Interviewer: The target is a Mov34/MPN/PAD-1 family protein from Vibrionaceae: MTKLLDSIPPLLIFDEVVLKWKENQQLKKDDKEACGVLIGGYDTNKSLYIISDITTPFSEDIRSRTSFRMLDKGHQKAVDSAFENSGGKKIYLGTWHTHPEAHPEPSSVDIDDWKKCMKRNEGRKLFFVIVGKESFRIFVYSEVESGFNLLMTRSIK

The starting minibinder is: MKLKMKGNMAIIQPNDDEQFEAVLKEVQKQVKKYGSKINVLFQKLKDGSLLIQLSKELAEFFKKQ

Here is the predicted structure of the unmutated complex.
Amino acid sequence: MTKLLDSIPPLLIFDEVVLKWKENQQLKKDDKEACGVLIGGYDTNKSLYIISDITTPFSEDIRSRTSFRMLDKGHQKAVDSAFENSGGKKIYLGTWHTHPEAHPEPSSVDIDDWKKCMKRNEGRKLFFVIVGKESFRIFVYSEVESGFNLLMTRSIK
Amino acid sequence: MKLKMKGNMAIIQPNDDEQFEAVLKEVQKQVKKYGSKINVLFQKLKDGSLLIQLSKELAEFFKKQ
Repeated sequence: MTKLLDSIPPLLIFDEVVLKWKENQQLKKDDKEACGVLIGGYDTNKSLYIISDITTPFSEDIRSRTSFRMLDKGHQKAVDSAFENSGGKKIYLGTWHTHPEAHPEPSSVDIDDWKKCMKRNEGRKLFFVIVGKESFRIFVYSEVESGFNLLMTRSIK
Repeated sequence: MKLKMKGNMAIIQPNDDEQFEAVLKEVQKQVKKYGSKINVLFQKLKDGSLLIQLSKELAEFFKKQ
């Protein structure tokens, strides 16, 4: 009905994506922030978005406990390969990164970075994931609310 | 379809690909009725089961089906 005009299609995440998030969690005091890109697409037959793969940190990325600069060309190469190998069905769907707290909230830096991602990808629905110690949270931009809304919180097992 | 909800979460074990797709279509049908603040997250587990998370509003509606 009219409420569906602002709705976001359901999202499917493959288990291997969640497993990669678990492997990169900041569980220990000195763990560095991890970041990567989300890869997947919109399935027109099922009317949902799928996150089927992600990149994880590469050696040329610059990392600290509180920051991540995704400088390694491996992230873009992975997106390009997924696009080519899928016949154009798999694309960049946004980013993920980790926080050391249990239930993460985006910082102002995160918000600014997400806005830049959206500007480079006009016309595409993007998802932004923050992976904490006890949950991951998925955010999406809402034109109606002029900001990033929490889509879902999921306990990470 | 049979959903055993625990809060706003459910796990189902589809018998085949057609049942898997039928669950997805039914959840999507209900999402279309509720608008932008009602969200669904699926996680496809390695054993073939489907973990489903609904918003509180959608979970209550789905339980009445």

Designer: The structures are all modeled, so every effect on binding is a prediction.

Interviewer: What does L45R do?

Designer: Predicted binding is essentially unchanged. Arginine adds charge to the binder's third strand, but neither version settles reliably on the target. The starting sequence remains the working design.

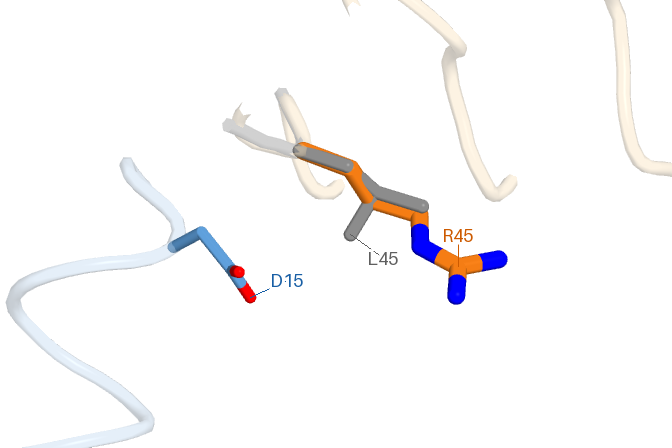
L45R near target Asp15, with the old side chain gray, the new one orange and target residues blue. Throughout, dashed lines are the polar contacts of just the one model drawn; the text counts only contacts that most of the models share.

Interviewer: And F42Y/K44A/L51I/Q53K?

Designer: Predicted binding is weaker. These swaps alter the binder's third and fourth strands, but its placement stays uncertain, so contacts offer no explanation.

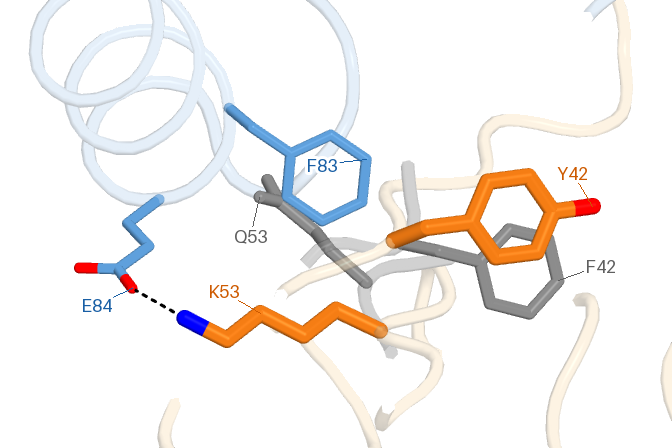
F42Y and Q53K near target Phe83 and Glu84, with the old binder overlaid on the new pose.

Interviewer: How about Q28L/V31Y/L41V/K44R?

Designer: It makes no real difference to predicted binding. Larger hydrophobic groups on the binder's helix, with two conservative swaps in strand three, still give no dependable pose.

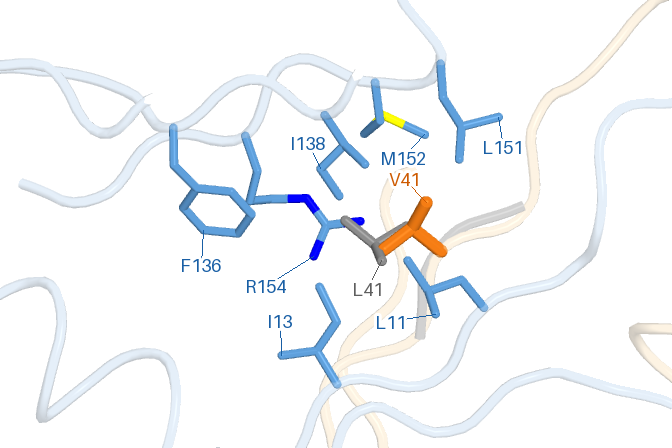
L41V among target Leu11, Ile13, Phe136, Ile138 and Met152.

Interviewer: What about L41F alone?

Designer: The mutant has weaker predicted binding. An aromatic ring adds bulk to strand three, though without a settled pose I can't point to a clash.

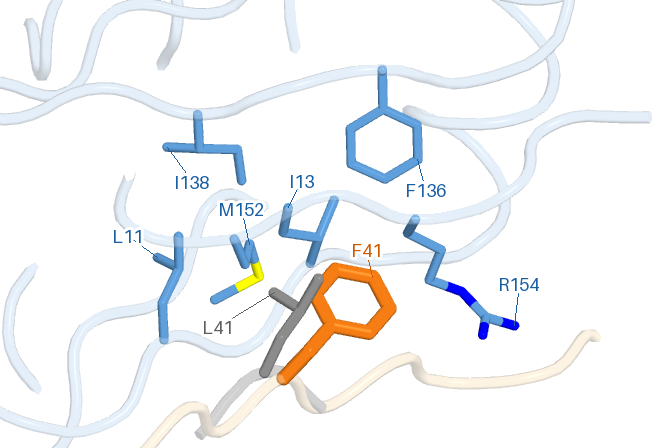
L41F among target Leu11, Ile13, Phe136, Ile138 and Arg154.

Interviewer: And L41D?

Designer: Again predicted binding is weaker. Aspartate removes hydrophobic surface and generally suits strands poorly. Either could matter, but the pose remains unresolved.

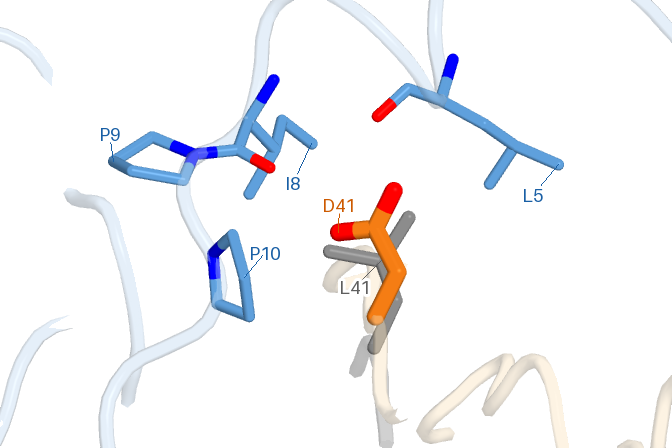
L41D near target Leu5, Ile8, Pro9 and Pro10, with the old binder overlaid on the new pose.

Interviewer: What happens with L51K?

Designer: Predicted binding stays about level. Lysine puts a charge on the binder's fourth strand without establishing a pose, so leucine stays.

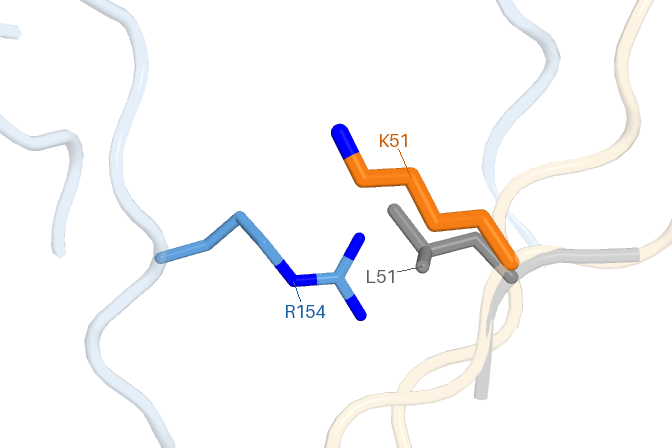
L51K near target Arg154.

Interviewer: And Q43Y/K46Y?

Designer: This pair makes predicted binding weaker. Tyrosines replace flexible polar residues in strand three and the following loop, with no trustworthy contacts to interpret.

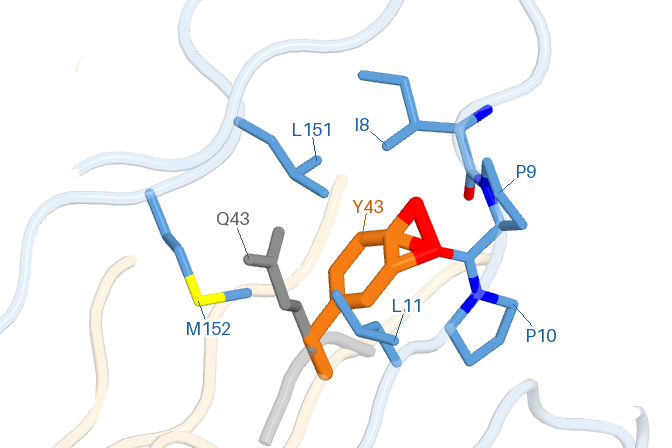
Q43Y near target Pro10, Leu11, Leu151 and Met152, with the old binder overlaid on the new pose.

Interviewer: How does V40R/F42M/K44F/L51F fare?

Designer: Its predicted binding is weaker. It rearranges charge and aromatic bulk across two binder strands, and the model still can't place it firmly.

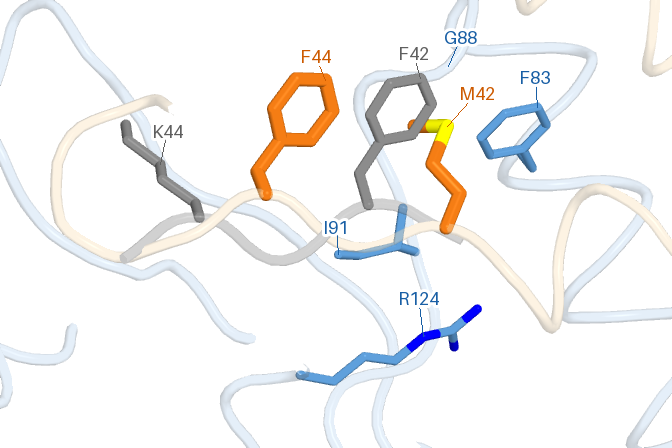
F42M and K44F near target Phe83, Ile91 and Arg124, with the old binder overlaid on the new pose.

Interviewer: And L41R?

Designer: Weaker predicted binding, with no settled pose. Binder Leu41 has now done better than an aromatic, an acid and a base, suggesting that a medium-sized aliphatic side chain suits the position.

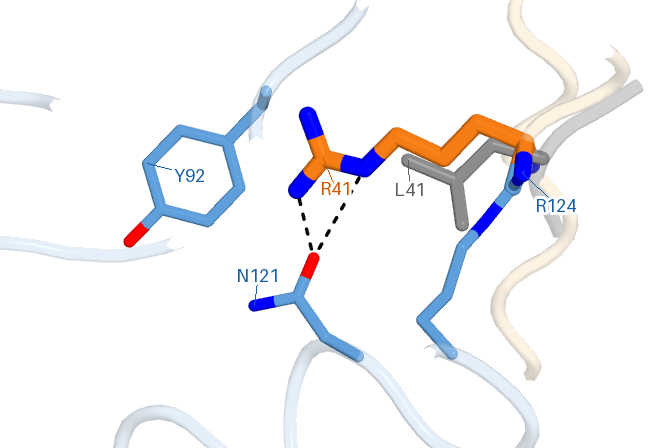
L41R near target Tyr92, Asn121 and Arg124, with the old binder overlaid on the new pose.

Interviewer: What about Q28E/K32L/L41Q/L45I?

Designer: Predicted binding comes out weaker. Losing binder Leu41 may contribute, but the swaps come together and the placement is uncertain.

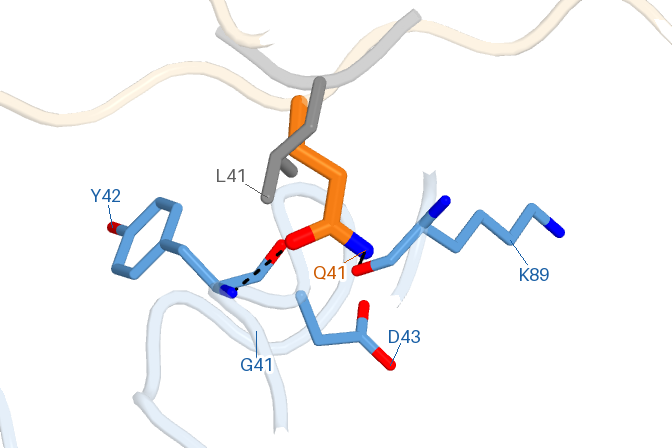
L41Q near target Tyr42, Asp43 and Lys89, with the old binder overlaid on the new pose.

Interviewer: And E21P/V31D/L41H/Q43R?

Designer: That gives weaker predicted binding. Proline can disrupt the binder's helix, and its Leu41 is gone again, but no reliable pose identifies a cause. The working design is still the starting sequence.

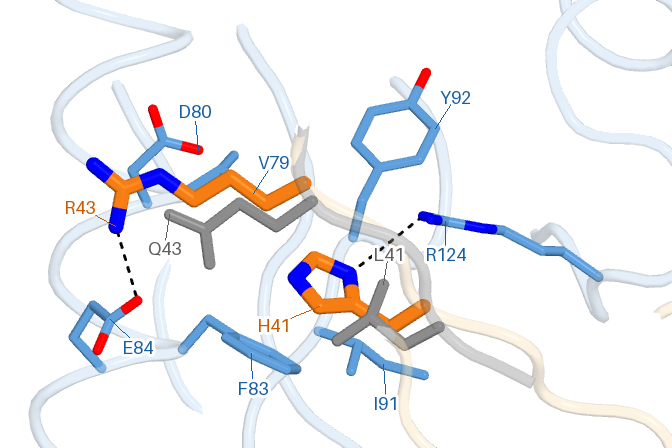
L41H and Q43R near target Asp80, Phe83, Glu84 and Tyr92, with the old binder overlaid on the new pose.

Interviewer: What does S36N/Q53D do?

Designer: Predicted binding is much stronger, and the binder now takes up a defined position. Its Asp53, on strand four, rests against target Met152 and Arg154 and forms a salt bridge with the arginine. Binder Asn36, in a loop, only grazes target Asp6 and Ser7. The charge pair, which glutamine couldn't provide, is the likelier explanation, although neither swap appears alone. This becomes the working design.

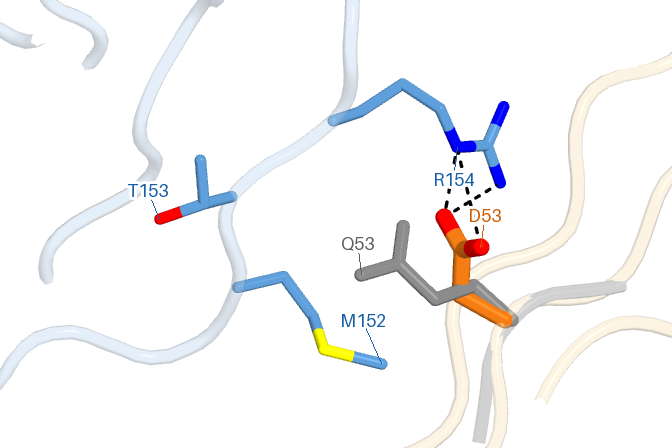
Q53D beside target Met152, Thr153 and Arg154.

Interviewer: From there, L24F?

Designer: Predicted binding gets weaker. Leu24, on the binder's helix, lies against target Pro10 and Lys46. Phenylalanine keeps those neighbors and also reaches target Ser47 and Leu48, so the contacts don't explain the loss. Perhaps the rigid ring fits less comfortably. Leucine stays.

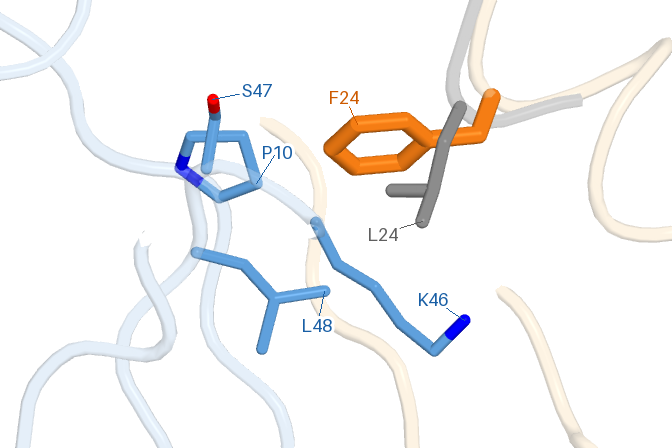
L24F beside target Pro10, Lys46, Ser47 and Leu48.

Interviewer: And V27I?

Designer: There is little change in predicted binding. Either side chain at this helix position just brushes target Pro10, so the added carbon seems to have little to grip. Elsewhere, binder Met9 gains contact with target Arg154, to no clear benefit. Valine stays.

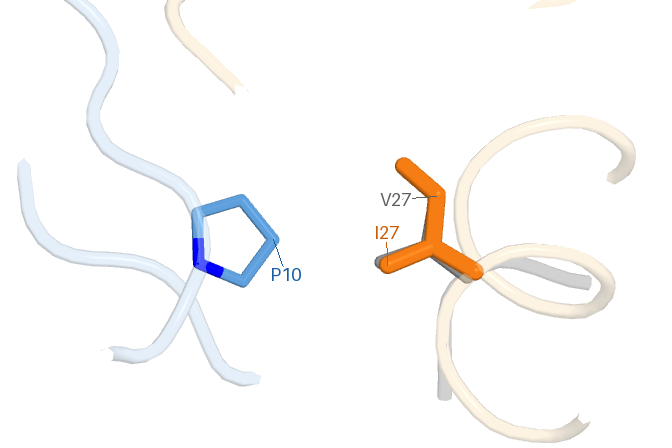
V27I near target Pro10.

Interviewer: What about N39F?

Designer: It gives much stronger predicted binding. Asn39, in the binder loop before strand three, meets only target Leu151. Phenylalanine spreads across target Ile8, Pro10, Leu11, Leu151 and Met152. That patch is hydrophobic, and a broad ring probably shields it from water far better than a small polar amide can. The swap acts alone, so it earns the credit and joins the working design.

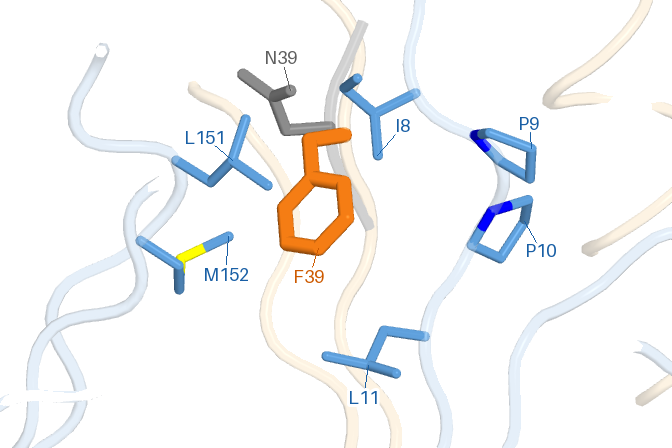
N39F among target Ile8, Pro9, Pro10, Leu11, Leu151 and Met152.

Interviewer: And N36H/I38G/F42I/L45F?

Designer: Predicted binding is stronger, and all four swaps are carried forward. In the binder's loop, His36 stays peripheral, skimming target Asp6, Ser7 and Glu145, while Gly38 gives up isoleucine's faint contact with target Ile8.

On strand three, binder Ile42 loses phenylalanine's contact with target Pro10 but keeps the one with Leu12, along with backbone hydrogen bonds to target Leu11 and Ile13. Those bonds pair the two proteins strand to strand, a shape that isoleucine's branched side chain generally favors. Binder Phe45 leans on target Asp15, which leucine hardly reached.

The helix gains contacts too: binder Phe20 meets target Leu12, and binder Gln28 meets target Pro10 and hydrogen-bonds to the backbone of target Ser47. The helix may be seated better, but no single swap can be credited.

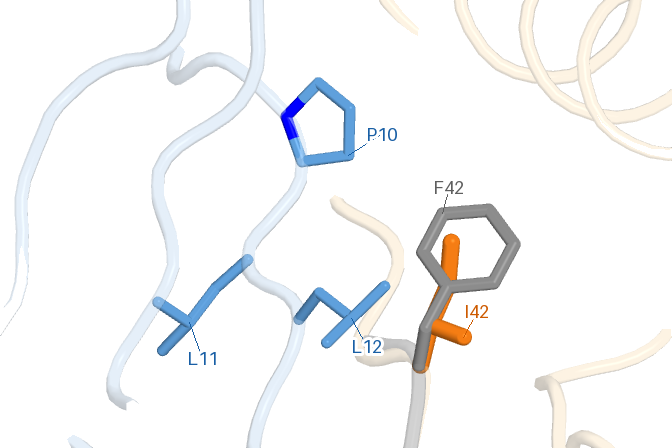
F42I beside target Pro10, Leu11 and Leu12.

Interviewer: How does F20I/L41F/I42F/F45L compare?

Designer: Predicted binding is far weaker, and the defined pose is lost. In the working design, binder Phe20 touches target Leu12 and Lys46, while binder Leu41 nestles among target Leu11, Ile13, Phe136, Ile138, Met152 and Arg154. A ring may overcrowd that mostly hydrophobic pocket, which would fit the earlier result for L41F alone.

The swaps at binder positions 42 and 45 restore residues that previously allowed a pose, so I suspect the other two more, without being able to separate them. None is kept.

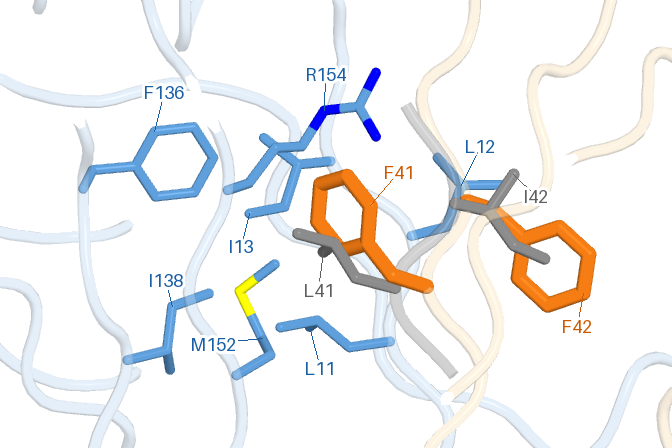
L41F and I42F beside target Leu11, Leu12, Ile13, Phe136, Ile138 and Met152.

Interviewer: And H36N/F39I/V40L/K46Y?

Designer: This mutant's predicted binding is much weaker. Binder Ile39 still reaches target Ile8 and Leu151, but loses the ring's contacts with Pro10, Leu11 and Met152. Binder Tyr46 scarcely reaches target Glu16, where lysine made firmer contact and offered an opposite charge. Binder Leu40 preserves the backbone hydrogen bond to target Leu11, and binder Asn36 remains at the margin.

Uncovering the hydrophobic patch is a plausible cause, given N39F, though the other swaps may contribute. The working design stands.

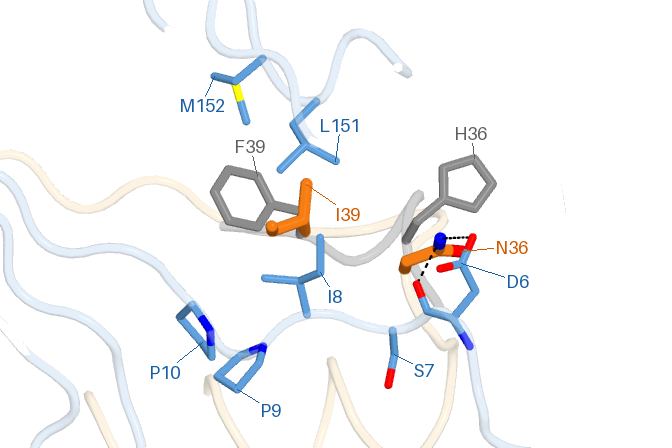
F39I and H36N near target Asp6, Ser7, Ile8, Pro10, Leu151 and Met152.

Interviewer: What does K44L do?

Designer: Predicted binding holds about steady. Both side chains on strand three touch target Leu12, and the backbone hydrogen bonds to target Ile13 and Asp15 persist. Leucine adds target Phe14 and binder Val31 gains target Pro10, while binder Phe20 loses target Leu12. These changes may cancel, or the backbone may matter most here. Lysine stays.

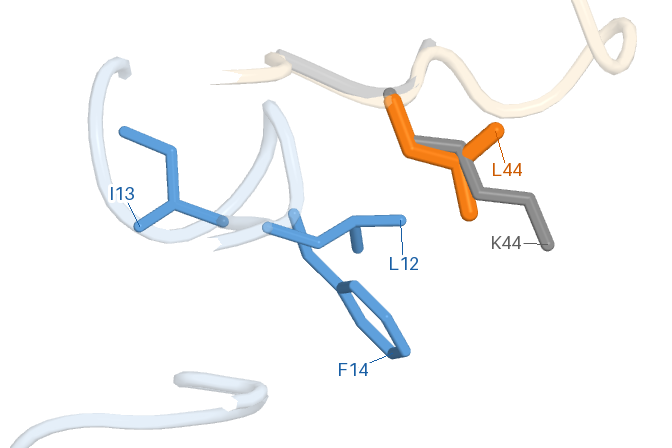
K44L beside target Leu12, Ile13 and Phe14.

Interviewer: Which design is best overall?

Designer: The working design, which differs from the start by S36H/I38G/N39F/F42I/L45F/Q53D. Its predicted binding is far stronger, and its interface is modeled with confidence.

Its sequence is: MKLKMKGNMAIIQPNDDEQFEAVLKEVQKQVKKYGHKGFVLIQKFKDGSLLIDLSKELAEFFKKQ

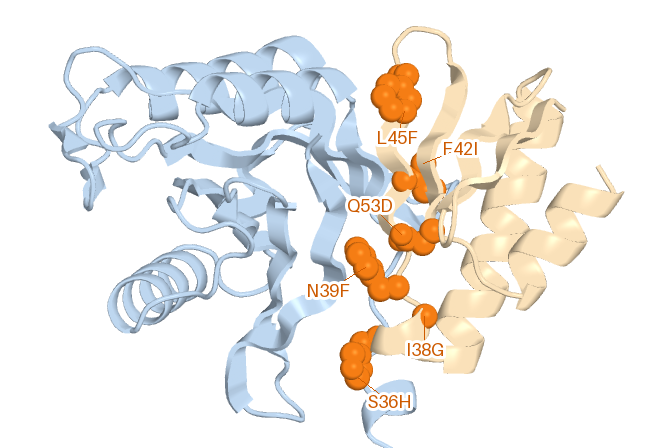
The whole final complex, with the target pale blue, the binder pale orange and side chains that differ from the start as orange spheres.

Interviewer: What does this target want from a binder?

Designer: The predictions favor a strand that pairs with the target's own, with binder Val40, Ile42 and Lys44 making backbone hydrogen bonds to target Leu11, Ile13 and Asp15. Beside that pairing, they favor a broad aromatic at binder position 39, covering the patch around target Pro10 and Leu151, and leucine at 41, filling the pocket by target Phe136 and Ile138.

Polar partners line the edges. An acid at binder position 53 pairs with target Arg154, though its benefit is seen only alongside another swap. Binder Gln43 hydrogen-bonds to target Asp15 and Arg154, and binder Lys46 lies against target Glu16. From the helix, binder Glu21 forms a salt bridge with target Lys46, supported by nearby contacts from binder Phe20, Leu24 and Gln28. These roles rest mainly on the modeled structure.

The predictions argue against phenylalanine at binder position 24 and against a smaller side chain at 39. They also disfavor charge or aromatic bulk at 41, although the single swaps there predate a settled pose. Extra hydrophobic contact is not automatically useful: it gives no clear predicted gain at binder positions 27 or 44, and pays best where a polar residue had left a hydrophobic target patch uncovered.